# Minibinder variants against Immunity protein 50

Target, Immunity protein 50: MNEFSHRTFKLWAYTVSHSFLILRSPMLFEDLDGYSSETDYNIDIEFTAVEYLDVPYKFTSLKICELLGDVIPLRLQFYSLKLGFKTFQLQTDEGCYYIVAGSYRIGKNRWVSESRINNPSLEYDEILGTSG

Starting minibinder: GEFSFDVVVPGDEYPILVDVQYYGEFAQVKANAFKKISDNHIRLVGKFDYIVKREEIPQAIQLVVLSLQ

This is the structural model for those sequences.
């Protein structure tokens, strides 16, 4: 699964030391509009070996596509020459954005404030998708 | 030991996130420089990775700041 309609995502956490990025669609609580069994969990998109990021702080809806060859924006094509890095396009209601990274995975969780950036031993409840 | 801090360039246009990790008398200084494209859009514009003596950490950070001017 790499598509999430009508979920709101935030730039949740980034660490320089490990080049690790988390985008999170935070869970809702019972007293909030939109609460349901479809929104009572967080969705984390975690990227590893992040080499470039060009992202909004907040966005609605997400589809992640790996770009190959000459569809990669010219300014990012130098990254496509490096072994192990992939160019990911984030398609959102607000537009298209870009991350160059080694990989991503998408995990379901119910952590209120924690993430795998500050506690790498945390395990997702379910892996919803991975890059490649 | 490891610590991180922000360096704000005058004009507040380029937030710089810095991570310092110590290895005896040396330190690895990693910095990621960002540019705020708009109120809701940020872009990584530089990645820096230096190994320096501990007393040279300020010079490494200054080099990052100057490279963004």
């Amino acid at each position: 699964m790499n598509e999430f309609s009508h979920r709101t995502f935030k730039l949740w956490a980034y660490t320089v030391s490990h080049s690790f990025l988390i985008l999170r669609s935070p869970m809702l609580f019972e007293d909030l509009d939109g609460y349901s069994s479809e929104t009572d969990y967080n969705i984390d998109i975690e990227f590893t070996a992040v080499e470039y990021l060009d992202v909004p702080y907040k966005f609605t809806s997400l589809k992640i596509c790996e770009l190959l060859g000459d569809v990669i924006p010219l300014r990012l094509q130098f990254y496509s020459l490096k072994l192990g890095f992939k160019t990911f396009q984030l398609q959102t209601d607000e537009g298209c954005y870009y991350i160059v990274a080694g990989s991503y995975r998408i995990g379901k969780n119910r952590w209120v404030s924690e993430s795998r950036i500050n506690n790498p031993s945390l395990e997702y409840d379910e892996i919803l998708g991975t890059s490649g | 030991g490891e610590f991180s801090f922000d360096v704000v360039v005058p004009g507040d246009e380029y937030p710089i996130l810095v991570d310092v990790q110590y290895y005896g008398e040396f330190a690895q200084v990693k910095a990621n420089a960002f540019k705020k494209i708009s109120d809701n859009h940020i872009r990584l514009v530089g990645k820096f990775d230096y190994i320096v003596k501990r007393e040279e950490i300020p010079q490494a950070i200054q080099l990052v700041v100057l490279s963004l001017q």

All structures and changes in binding described here were predicted by computation, not measured.

## F34W, N40V and H41Y

F34W, N40V and H41Y were predicted to make the binder far less potent than the starting design. Binder Phe34 had rested against target Tyr14 and Leu53, Asn40 had hydrogen-bonded to the backbone of target Tyr57 and Lys58, and His41 to target Asp54. The variant could not be placed reliably on the target. Larger rings and the loss of an amide may have spoiled the fit, but their effects were not separable.

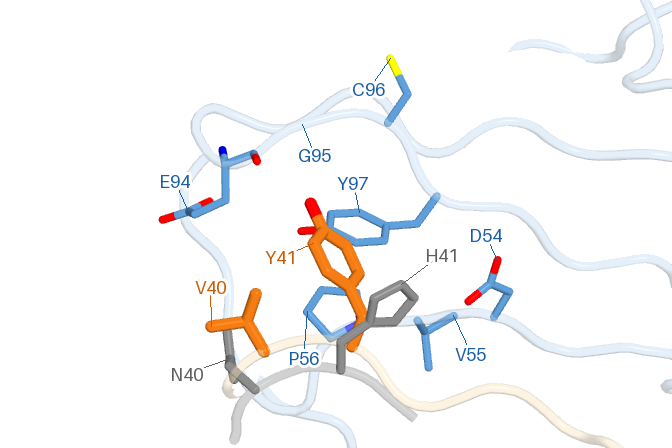
H41Y and N40V laid onto the earlier pose near target Asp54, Val55 and Tyr97, with old side chains gray, new ones orange and target residues blue. The close-ups each come from a single predicted structure, whose polar contacts are dashed; the discussion ignores those that don't recur across predictions.

## F34M, L44A and K47F

The binder bearing F34M, L44A and K47F was expected to stick far worse than the starting design. The replacements removed the ring against target Tyr14 and Leu53, shortened the leucine against target Tyr52, and took away the amine that bonded to target Ser19, Val50 and Glu51. No dependable binding mode emerged to show which loss mattered.

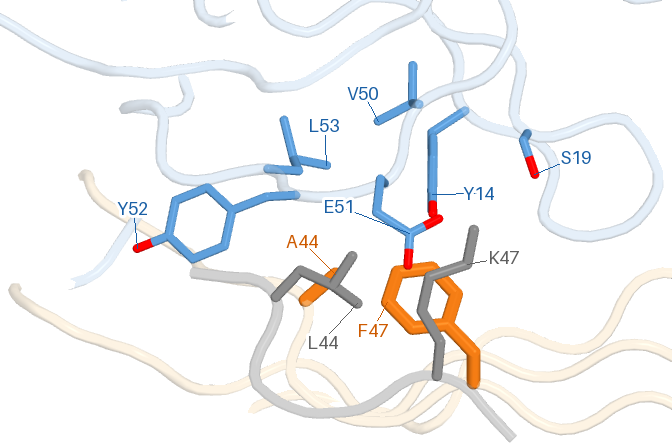
K47F and L44A beside target Ser19, Glu51, Tyr52 and Leu53.

## N32D

With N32D in place, the binder outperformed the starting design in predicted binding and became the best design so far. Like the asparagine, Asp32 in the binder's third strand hydrogen-bonded to target Tyr14 and lay against Tyr14 and Val16. A carboxylate may accept the tyrosine's hydrogen bond more strongly, though the contacts alone did not explain the gain. Binder Lys47 even lost its salt bridge to target Glu51 and its bond to the Val50 backbone.

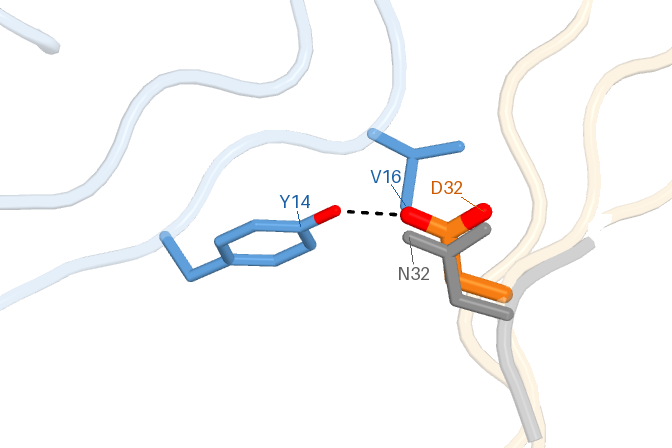
N32D beside target Tyr14 and Val16.

## Y14I, I42Y and R43Y

Y14I, I42Y and R43Y were computed to leave the binder much less potent than the best design so far. The binder's own Tyr14 and Ile42 had both leaned on target Tyr57, while binder Arg43 had formed a salt bridge with target Asp54. Tyrosine cannot supply that charge, which may have contributed, but the variant's position on the target was too uncertain to interpret.

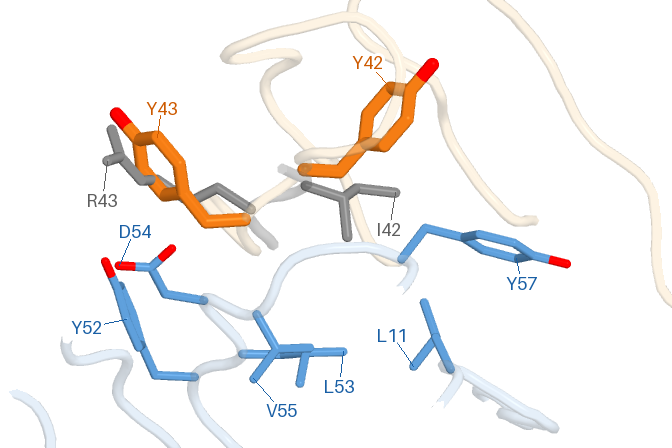
R43Y and I42Y near target Tyr52, Asp54, Val55 and Tyr57.

## D32T, I42M and K47R

The variant carrying D32T, I42M and K47R was predicted to hold the target far less well than the best design so far. Binder Asp32 had bonded to target Tyr14, Ile42 had touched target Tyr57, and Lys47 had bonded to target Ser19. Although position 42 stayed hydrophobic and position 47 positive, no convincing complex formed, and the cause remained unresolved.

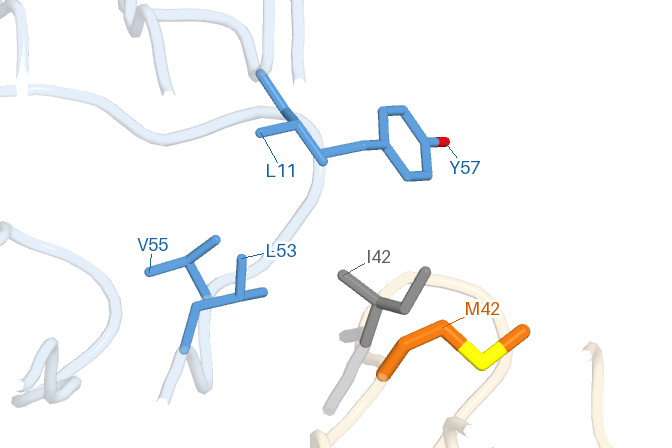
I42M among target Leu11, Leu53, Val55 and Tyr57.

## H41R, F48Y and V64I

With H41R, F48Y and V64I, the binder roughly matched the best design so far in modelled binding, and the replacements were not kept. Binder Arg41 exchanged histidine's hydrogen bond to target Asp54 for a salt bridge and still touched target Tyr97. It also lost packing against target Val55 and came near the like charge of target Arg75, so gains and losses may have cancelled. Binder positions 48 and 64 made no lasting target contact before or after.

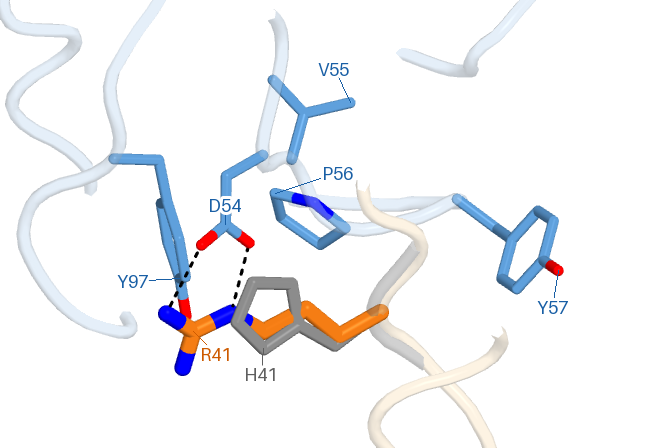
H41R beside target Asp54, Val55 and Tyr97.

## P10N, P15E and L17P

P10N, P15E and L17P were predicted to render the binder far more potent than the best design so far, and all three were carried forward with N32D. Pro17, in the binder's second strand, lay against target Val16 as leucine had, while binder positions 10 and 15 still lacked any persistent target contact.

The new contacts appeared at binder Glu2, which settled against target Thr15 and Val16 and hydrogen-bonded to the Val16 backbone. Binder Asp19 meanwhile lost touch with Val16. Because proline restricts the backbone, moving prolines may have adjusted how these strands met the target, but no single replacement could be credited.

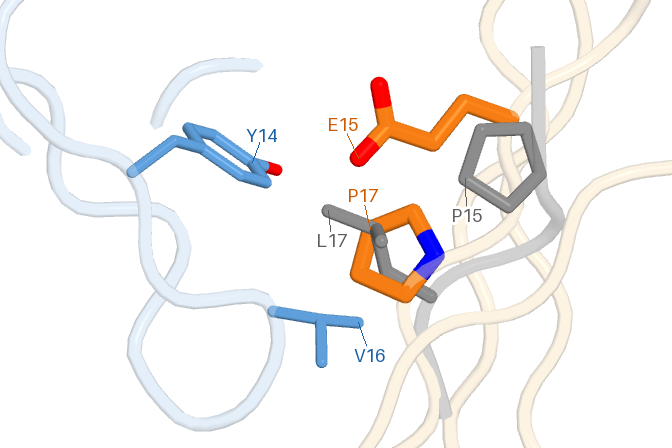
L17P and P15E with target Tyr14 and Val16.

## L44H

The binder bearing L44H was expected to stick about as well as the best design so far, which kept its leucine. In the binder's fourth strand, His44 preserved the packing against target Tyr52 and Leu53 and the backbone pairing with Leu53. It added a hydrogen bond to the Leu53 backbone, while binder Lys47 lost one to target Val50, possibly an even trade.

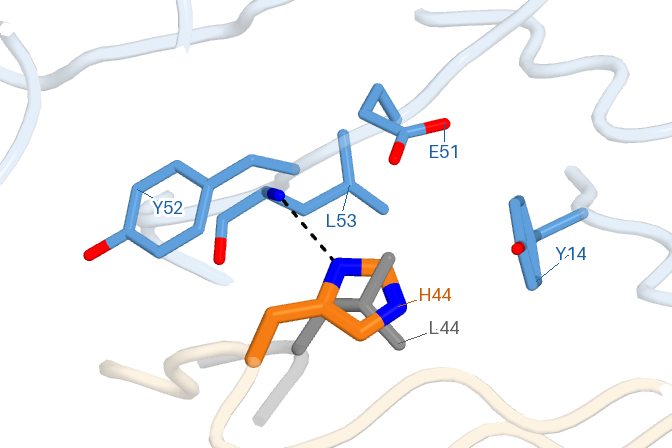
L44H beside target Glu51, Tyr52 and Leu53.

## E2R, N40L and R43A

With E2R, N40L and R43A in place, the binder fell far short of the best design so far in computed binding. Binder Arg2 hydrogen-bonded to target Thr15 and Ser17 but gave up glutamate's contacts with Val16. Binder Leu40 kept the backbone pairing with target Tyr57 but had no amide for the side-chain bonds. Binder Ala43 lost the salt bridge to target Asp54, and neither it nor Leu44 packed against target Tyr52 any longer. Any of these losses could have contributed.

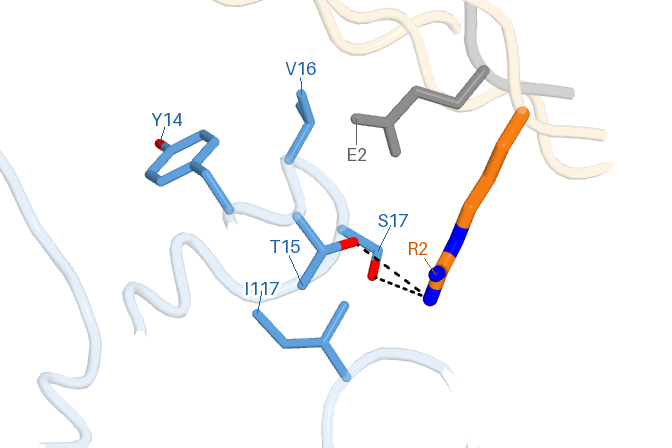
E2R near target Thr15, Val16 and Ser17.

## D19A

D19A was predicted to leave the binder about as potent as the best design so far and was not adopted. Ala19, in the binder's second strand, touched target Ser17 as aspartate had, and binder Glu2 gained a hydrogen bond to the Ser17 backbone. The carboxylate at position 19 therefore seemed dispensable.

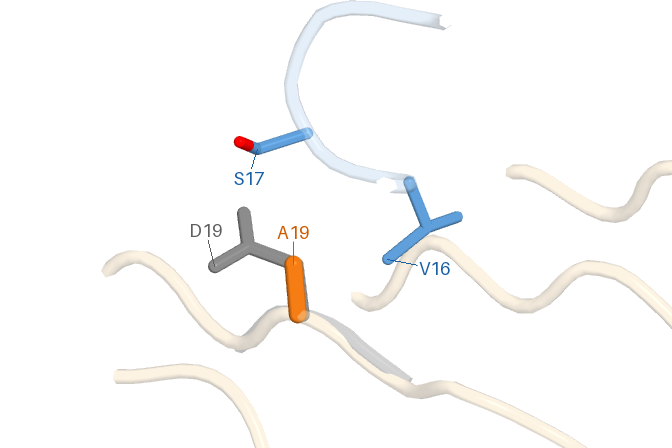
D19A beside target Val16 and Ser17.

## D19Q, F34D and I42F

The variant with D19Q, F34D and I42F was modelled as sticking far worse than the best design so far. Binder Asp19 had touched target Ser17, Phe34 had covered target Tyr14 and Leu53, and Ile42 had met target Tyr57. Burying a charge at position 34 or crowding position 42 would plausibly be costly, but there was no trustworthy pose to check either idea against.

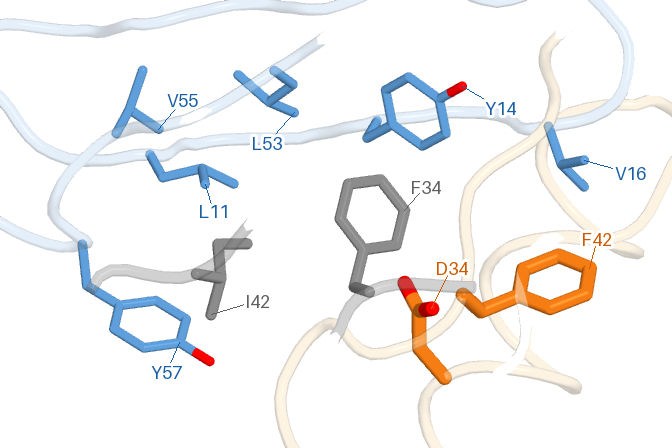
I42F and F34D laid onto the earlier pose near target Tyr14, Leu53, Val55 and Tyr57.

## A31G, K36E and L44A

With A31G, K36E and L44A, the binder was predicted to underperform the best design so far by a wide margin. Binder Ala31 had only grazed target Val16 and Lys36 had no regular partner on the target, whereas Leu44 had packed against target Tyr52 and Leu53. Like the earlier variant containing L44A, this one found no clear placement. Lost packing was thus a candidate cause, although glycine can also destabilize a strand.

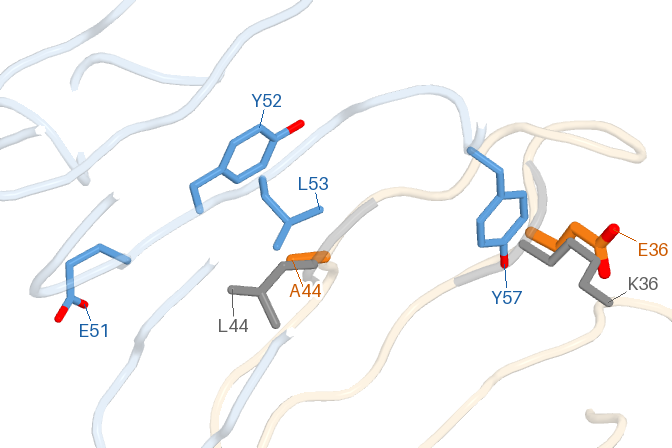
L44A and K36E with target Tyr52, Leu53 and Tyr57.

## P17I, I42L and L44I

P17I, I42L and L44I lowered the binder's expected potency relative to the best design so far. Each new residue kept its predecessor's target partners: Val16 for position 17, Val55 and Tyr57 for 42, and Tyr52 and Leu53 for 44. Elsewhere, binder Glu2 lost packing against target Val16, and binder Lys30 and Lys47 lost hydrogen bonds to target Ser17 and Ser19, respectively. Changes in hydrophobic shape may have shifted the surrounding polar contacts.

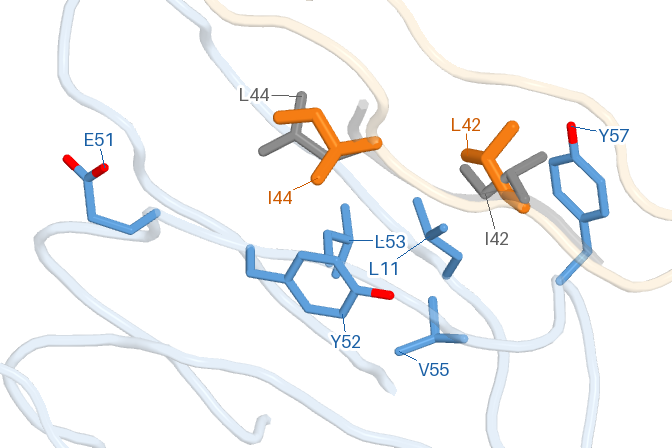
I42L and L44I along target Tyr52, Leu53, Val55 and Tyr57.

## V18A, I42Y and R43K

The binder bearing V18A, I42Y and R43K was computed to stick far worse than the best design so far. Binder position 18 only brushed target Val16 in either form. Binder Tyr42 lost the backbone pairing with target Val55 and the packing against Tyr57, suggesting that the ring fitted poorly between the chains. Binder Lys43 stayed against target Tyr52 and Asp54 but made no salt bridge, and binder Asn40 lost a hydrogen bond to the target Tyr57 backbone.

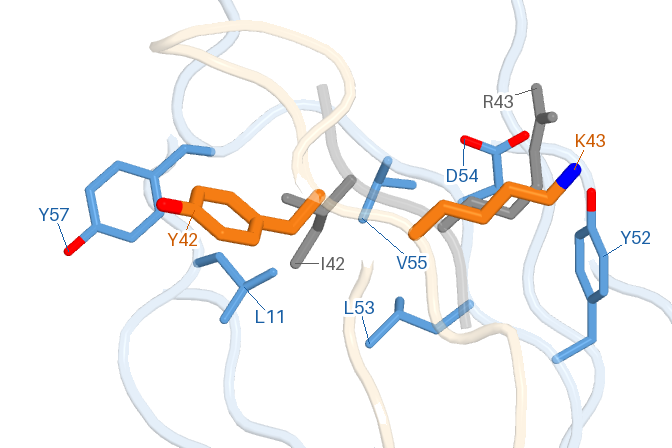
R43K and I42Y near target Tyr52, Asp54, Val55 and Tyr57.

## D32A

With D32A in place, the binder trailed the best design so far in predicted binding. Binder Ala32 could not hydrogen-bond to target Tyr14 and scarcely reached Tyr14 or Val16. Binder Pro17 gained contact with target Tyr14, and Lys47 regained its salt bridge to target Glu51, evidently without compensating. This single replacement suggested that aspartate's hydrogen bond, its packing or both were useful.

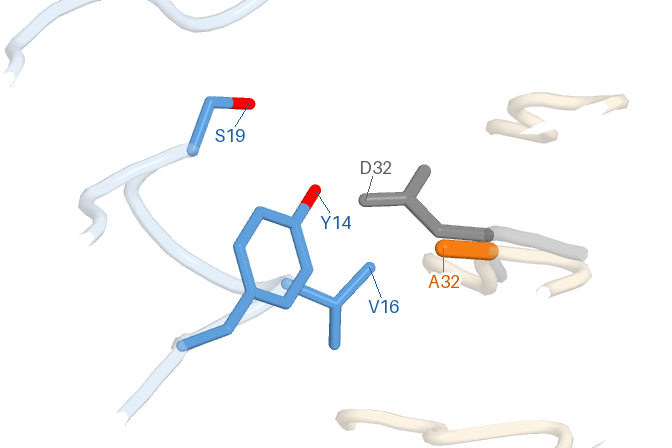
D32A near target Tyr14, Val16 and Ser19.

## E2N, I42L and R43K

E2N, I42L and R43K were predicted to make the binder much less potent than the best design so far. The shorter binder Asn2 lost hold of target Thr15 and Val16, and Lys43 again lacked the salt bridge to target Asp54, while Leu42 retained isoleucine's contacts. Binder His41 and Leu44 also came away from target Tyr97 and Tyr52, respectively. The contacts pointed toward positions 2 and 43 without isolating either.

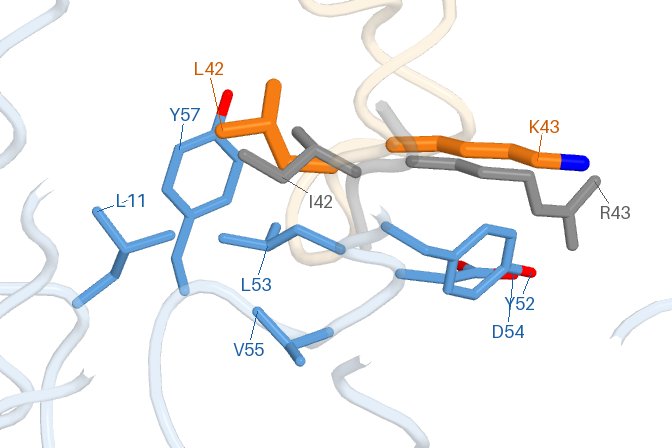
I42L and R43K beside target Tyr52, Asp54, Val55 and Tyr57.

## E2F, D32N and N40G

The variant carrying E2F, D32N and N40G was expected to bind far more weakly than the best design so far. It removed the binder side chains that had hydrogen-bonded to the target backbone at Val16, Tyr57 and Lys58, and it reversed the favorable N32D replacement. These costs may have added up, though the modelled complex was too uncertain to show new contacts.

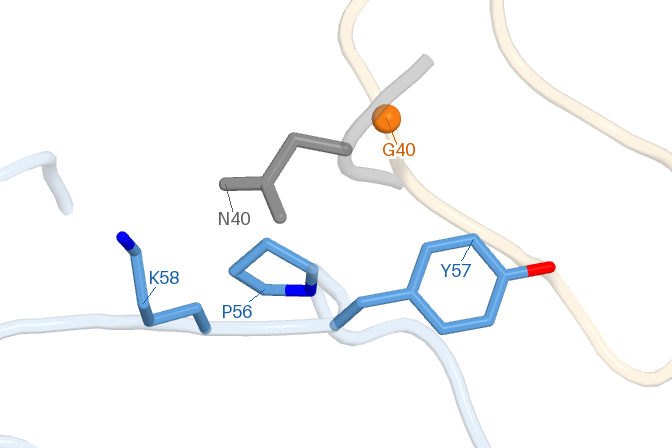
N40G beside target Pro56, Tyr57 and Lys58.

## The final design: P10N, P15E, L17P and N32D

Best design overall: GEFSFDVVVNGDEYEIPVDVQYYGEFAQVKADAFKKISDNHIRLVGKFDYIVKREEIPQAIQLVVLSLQ

This design was predicted to bind far better than the starting one, and its interface was modelled with confidence.

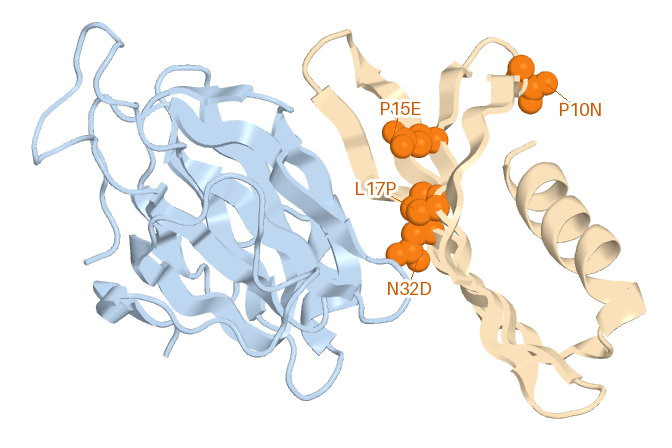
The final complex, with the target pale blue, the binder pale orange and the side chains changed by P10N, P15E, L17P and N32D as orange spheres.

## What the target wants from a binder

The predictions favored a binder that paired its backbone with the target's, joining binder positions 40, 42 and 44 to target Tyr57, Val55 and Leu53. Along this stretch, the best design used Asn40 to bond to the target backbone, His41 and Arg43 to engage target Asp54, and the aliphatic Ile42 to pack against target Tyr57. Either leucine or histidine at binder position 44 covered target Tyr52 and Leu53.

Around target Tyr14 to Ser17, the clearest preference was for aspartate at binder position 32, over both asparagine and alanine. Binder Phe34 supplied aromatic packing, and Glu2 reached the target Val16 backbone once Asn10, Glu15 and Pro17 were present together. Binder Lys30 and Lys47 added hydrogen bonds, while position 19 tolerated alanine.

The predictions disfavored variants with an aromatic ring at binder position 42, alanine at 44, or a replacement of Glu2, Phe34, Asn40 or Arg43, even by lysine in the last case. Those changes always came with others, so they are cautions rather than isolated effects.